Side-chain substitutions in a nanobody against 6-phosphogluconate dehydrogenase

The target is the NAD(+)-dependent, decarboxylating 6-phosphogluconate dehydrogenase (gndA) of Haloferax volcanii: MQLGVIGLGRMGRIVVDRVLDAGHEVVAFDLSAEAVAAAADAGAEPADSVADLVDRLGDDKRIWLMVPAGDAVDATLDDLDPHLDGDDVVVDGGNSHFEESVRRAEACSAAYLDCGTSGGPAGAELGFSLMVGGPQWAYDELTPVFDAVATGPDGHGHMGDSGSGHYVKMVHNGVEYALMQAYGEGFELLAEGRYDLDLESVAKTWNNGAVIRSWLLELCEEAFREEGSDLGDVDDHVAGGSTGTWTVQEALEQEVPVPLIYQSLAERFGSRADDRFSRRLANRLRYGFGRHEVARKDD

The starting binder is a 127-residue nanobody: QVQLVETGGGLVQPGGSLRLSCTASGFTFSKYSMNWVRQAPGKGLEWLSLISWNGGSYSYADSVKGRFTISRDNAKNTLYLQMNSLQPDDTAVYFCARLTFKMNPYNGQRTITFDVWGQGTQVTVSS

The site centres on target residues F29 to A33, where a strand leads through a loop into a helix. Around them lie the target's G9 to M11, D48 to V50, P68, A75 to D79, N95 and P121, a mixture of small nonpolar patches, acidic side chains and accessible backbone. All structures and binding outcomes here are computed, not measured.

Residues are numbered sequentially along each chain, not by an antibody scheme. Each round modifies the parent, meaning the best design so far, and is judged against it.

1. W53Q, in CDR2, is predicted to destabilize the complex severely. The parent's tryptophan lies against target F29, L31, S32, A33 and D48 and hydrogen-bonds to the backbone of target D30. With glutamine, the binder cannot be placed reliably. Glutamine can still donate a hydrogen bond, so the missing ingredient is probably the broad surface of the indole ring. W53 stays.

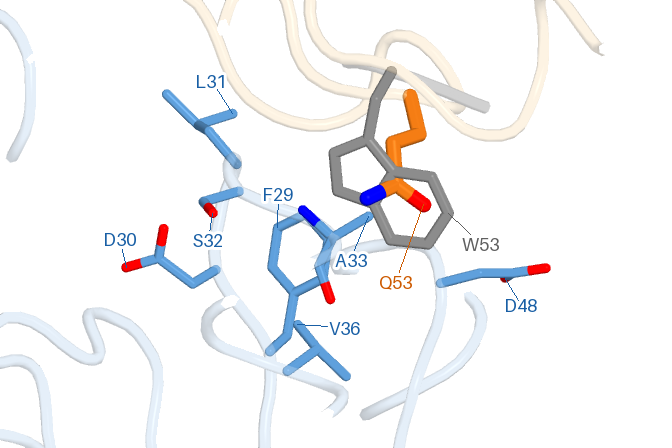
W53Q beside target F29 to A33, V36 and D48, with the old side chain gray, the new one orange and target residues blue. Here and below, any dashes link polar atoms that lie close in one sampled model; the text counts only contacts that most of the models share.

2. With L50I/Y106F, computed binding goes down sharply, and the parent is kept. Binder L50, in CDR2, rests on target L31, while Y106, in CDR3, only grazes target P121. Both substitutions look conservative, since one moves a branch and the other removes a hydroxyl, yet the variant has no dependable binding geometry. Their separate effects are unknown.

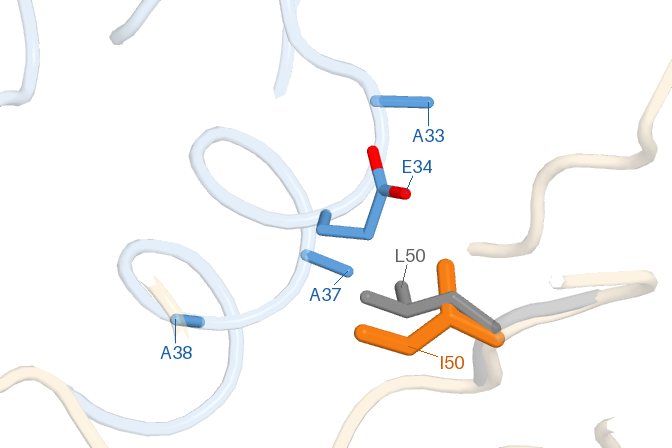
L50I, with the parent overlaid on the variant's pose and target A33, E34, A37 and A38 drawn.

3. Y58A/Y106F is predicted to bind far more weakly and is also set aside. In the parent, Y58 of CDR2 just reaches target D79, and Y106 just reaches target P121. Such slight contacts do not explain why the variant's placement becomes uncertain. Y106F is shared with the previous round, which casts suspicion on it, but either partner substitution could be harmful in itself.

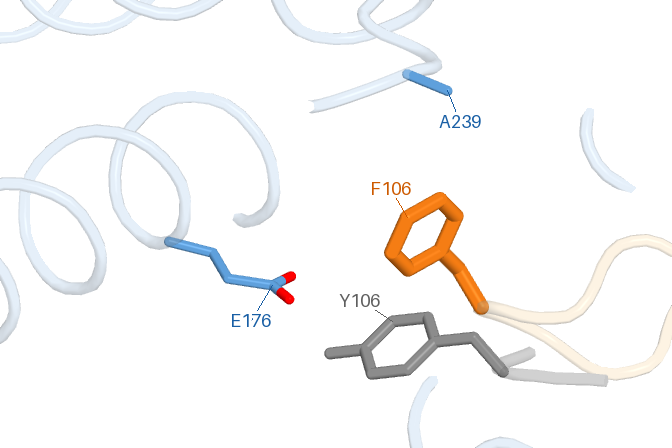
Y106F, shown with target E176 and A239.

4. N107D, in CDR3, is expected to enhance affinity. Asparagine and aspartate both sit at the fringe of target M11, G120 and P121, so the contacts offer no explanation. The substitution adds a negative charge with little change in shape, and might act through longer-range electrostatics or the conformation of the loop. This variant becomes the parent.

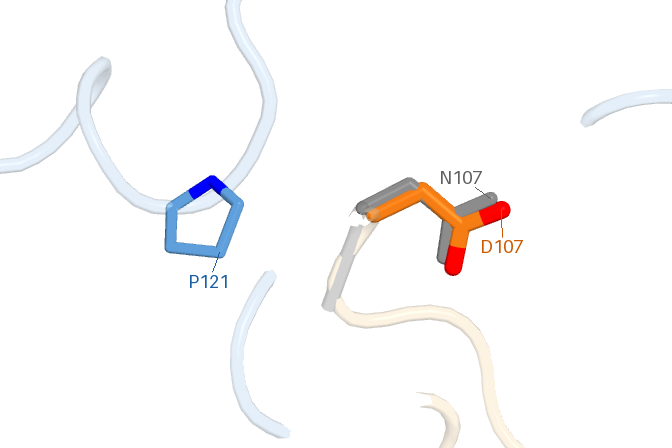
N107D, shown with target P121.

5. Under G108I/I112V, both in CDR3, the modelled interface deteriorates greatly. Binder G108 only skims target R10, M11 and P121, whereas isoleucine settles against M11. The shorter valine at 112 largely withdraws from target P68. Further away, CDR2 gains contacts with target S49, but binder W53 loses target F29, S57 loses its hydrogen bond to target V50, and framework K65 loses its salt bridge to target D78. The new packing seems to come at the price of a shifted interface, and neither substitution is kept.

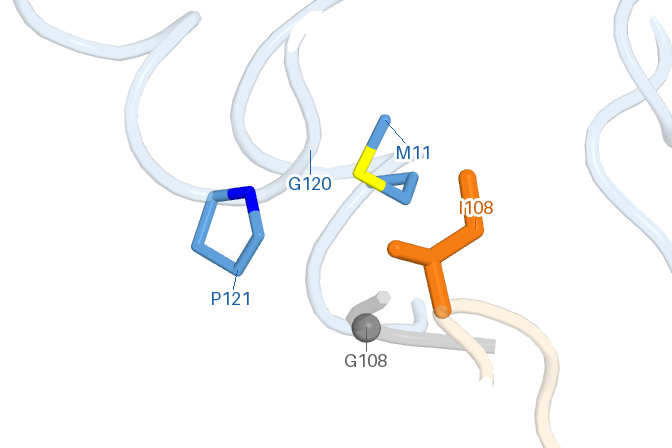
G108I, shown with target M11, G120 and P121.

6. G108F/I112L is expected to reduce affinity steeply, so the parent stands. Phenylalanine covers target M11, G120 and P121, and leucine maintains the contact with target P68. Binder S57 also gains target F29 and Y106 gains target A239 and G240, while M103 leaves target R10. Added contact evidently need not improve a design. Both bulky replacements of G108 fare poorly, suggesting that the loop needs glycine's small size or backbone freedom, although each comes with a change at 112.

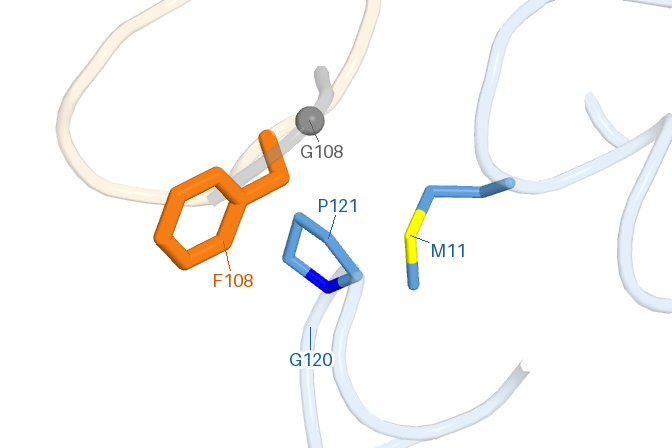
G108F, shown with target M11, G120 and P121.

7. G56W, in CDR2, is predicted to destabilize the complex strongly. The glycine makes only glancing contact with target S49, and the tryptophan variant yields no trustworthy pose. A large ring may not fit here, or the turn may need backbone angles that favor glycine. G56 is retained.

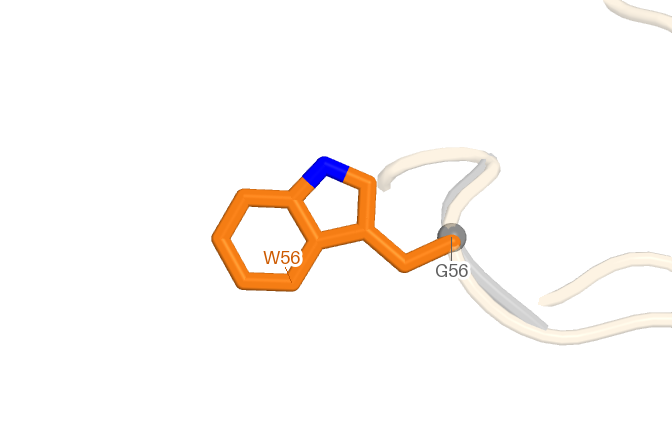
G56W, with the parent overlaid on the variant's pose.

8. L50S sends computed binding far down. Leucine provides a nonpolar partner for target L31, and with serine the model finds no convincing arrangement of the complex. This substitution is made alone, so position 50 matters in its own right, probably because a small polar group cannot cover the target's leucine. The result in round 2 hints that shape also counts. L50 remains.

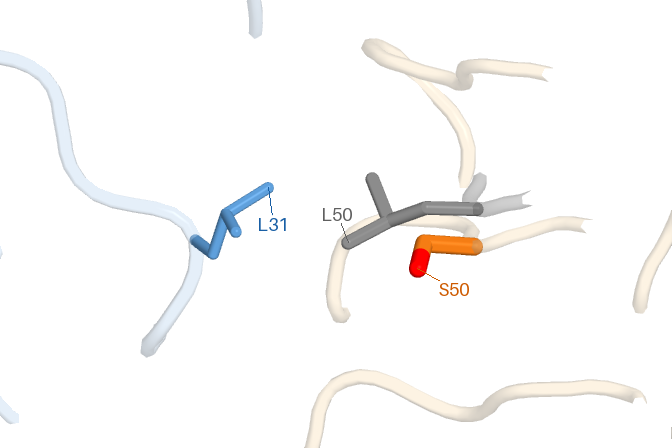
L50S, shown with target L31.

9. The W53M variant is predicted to bind much more weakly and is dropped. Tryptophan spans the target's F29 to A33 segment and bonds to its backbone, whereas methionine leaves the binder's position unresolved. Neither polar glutamine nor nonpolar methionine can stand in, which suggests that the site needs the indole's combination of a flat, rigid face and a hydrogen-bond donor.

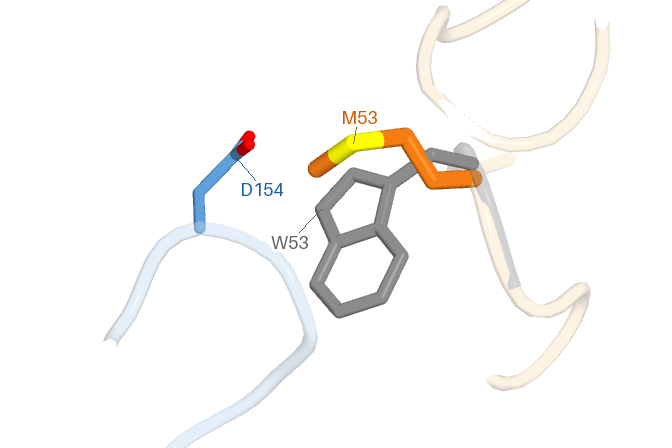
W53M, with the parent overlaid on the variant's pose and target D154 drawn.

10. With S59H/I112M, the modelled interface improves. In the parent, S59 of CDR2 scarcely reaches target A75. The longer histidine lies against A75 and D79 on that target helix and hydrogen-bonds to D79. Methionine at 112 preserves the packing with target P68. Binder S57 gives up its own bond to target D79, and K65 its salt bridge to target D78, so these appear dispensable here. Histidine makes the more visible change, but the gain belongs to the pair, and both pass into the new parent.

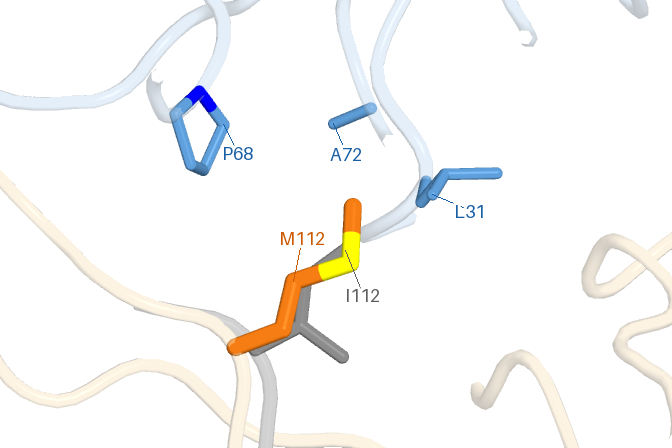
I112M, shown with target L31, P68 and A72.

11. S33E/H59S is expected to reduce affinity greatly. Binder S33, in CDR1, hydrogen-bonds to the backbone of target L31, and H59 engages target A75 and D79. The variant has no credible docked structure. Since earlier parents tolerate serine at 59, glutamate is the likelier cause, perhaps because it brings bulk and negative charge close to target D30, though it is not tested alone. The parent is unchanged.

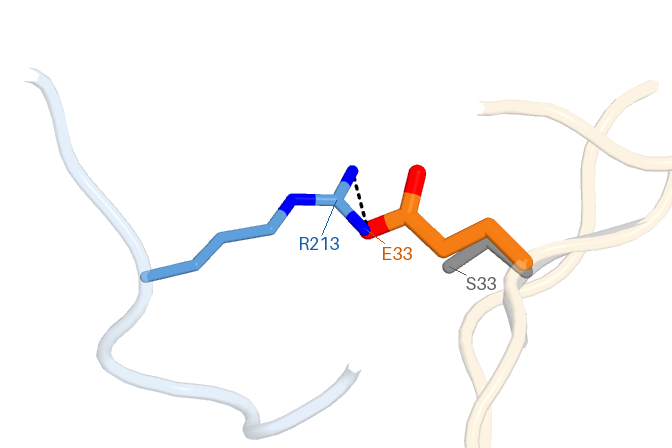
S33E, with the parent overlaid on the variant's pose and target R213 drawn.

12. For M103W/R110Q, both in CDR3, computed binding goes down by a wide margin. Tryptophan contacts target R10, as methionine does. Binder R110, however, lies against target G9 and forms a salt bridge with target D30, while neutral glutamine merely brushes target G9, R10 and P68. Binder S57 also loses its bond to target V50. New contacts from F101 to target P68 and from Y106 to target V238 and A239 do not compensate. The lost charge pair is a plausible cause, and both substitutions are discarded.

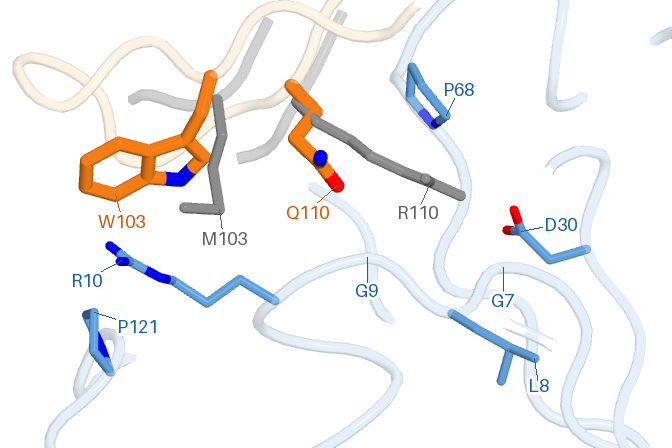
M103W/R110Q, shown with target G7 to R10, D30, P68 and P121.

13. N54S/M103E is predicted to stabilize the complex. Serine at 54, in CDR2, keeps asparagine's packing against target D48 and its hydrogen bond to that residue's backbone. Glutamate at 103 exchanges packing against target R10 for a hydrogen bond to its backbone, and the arginine's positive charge may also favor an acid nearby. Binder S33 now fits against target L31, and W53 extends to target V36, suggesting a snugger core. Either substitution could be responsible, and both are carried forward.

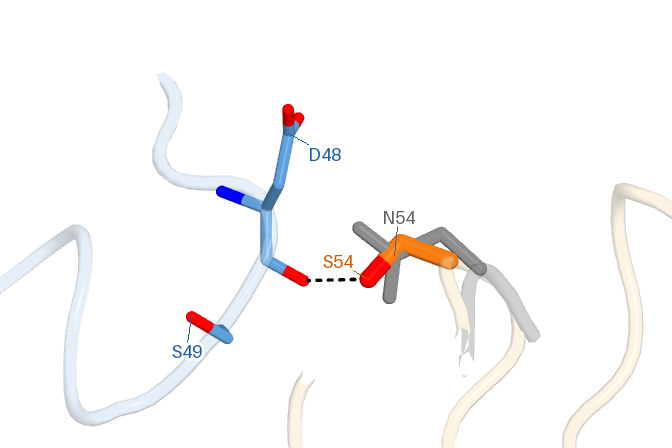
N54S, shown with target D48 and S49.

14. E103D leaves computed binding essentially unchanged. The shorter aspartate rests against target R10 without glutamate's backbone hydrogen bond, while the backbone of binder P105 gains a bond to that arginine. These changes may offset each other. The parent keeps E103.

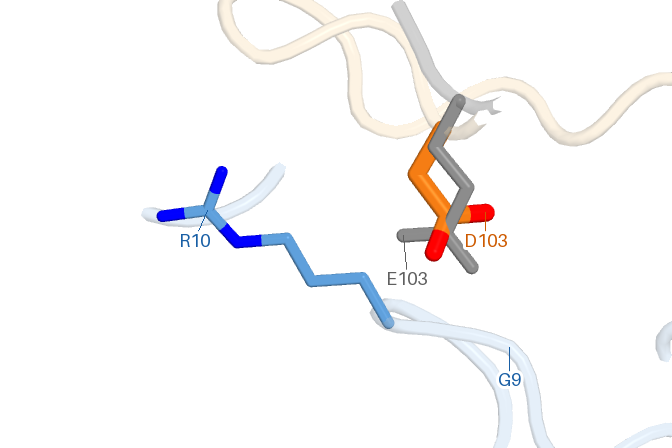
E103D, shown with target G9 and R10.

15. S57N/F101R makes the modelled interface deteriorate severely and is not adopted. In the parent, S57 bonds to the backbone of target V50, and F101 of CDR3 lies against target L31. The variant cannot be positioned with any certainty. Arginine may be unwelcome in the nonpolar cluster around target L31, or asparagine too long for the backbone bond, and this round cannot distinguish the two.

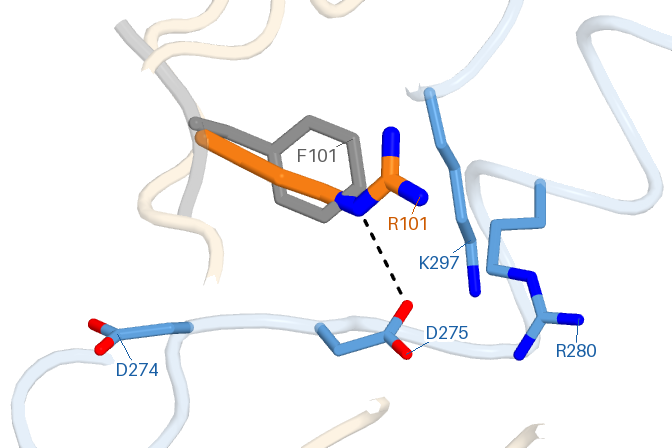
F101R, with the parent overlaid on the variant's pose and target D274, D275, R280 and K297 drawn.

The best design of the series comes from round 13. It carries N54S/S59H/M103E/N107D/I112M and is predicted to bind far more tightly than the start, with a confidently modelled interface: QVQLVETGGGLVQPGGSLRLSCTASGFTFSKYSMNWVRQAPGKGLEWLSLISWSGGSYHYADSVKGRFTISRDNAKNTLYLQMNSLQPDDTAVYFCARLTFKENPYDGQRTMTFDVWGQGTQVTVSS

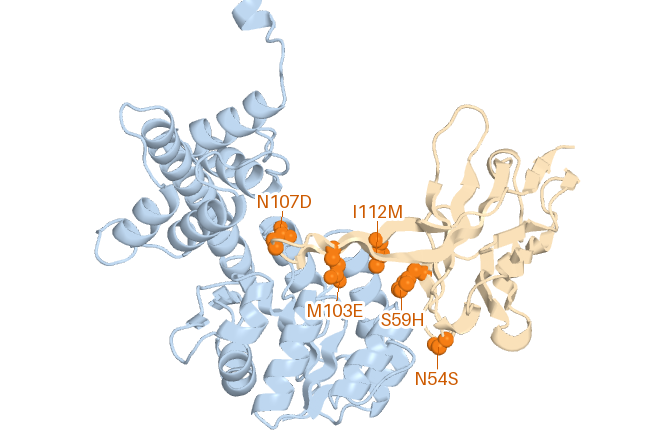
The final complex, with the target pale blue, the binder pale orange and side chains that differ from the start as orange spheres.

The predictions favor a binder that surrounds target L31 with nonpolar side chains, here L50, W53, L99 and F101. Single substitutions support tryptophan at 53 and leucine at 50 most directly. Around this core, small polar residues at binder positions 33, 54 and 57 bond to the target's backbone, Q109 bonds to target N95, and arginine at 110 pairs with target D30.

Toward the edges, the models prefer aspartate at binder position 107. On the evidence of paired substitutions, they also favor histidine at 59 facing target D79, methionine at 112 against target P68, and an acid at 103 beside target R10, where glutamate and aspartate serve about equally.

The predictions argue against shrinking binder residues 50 or 53 and against a bulky replacement for G56. With less certainty, because these changes come in pairs, they also disfavor bulk at 108, charge at 33 or 101, removal of the Y106 hydroxyl and loss of the positive charge at 110.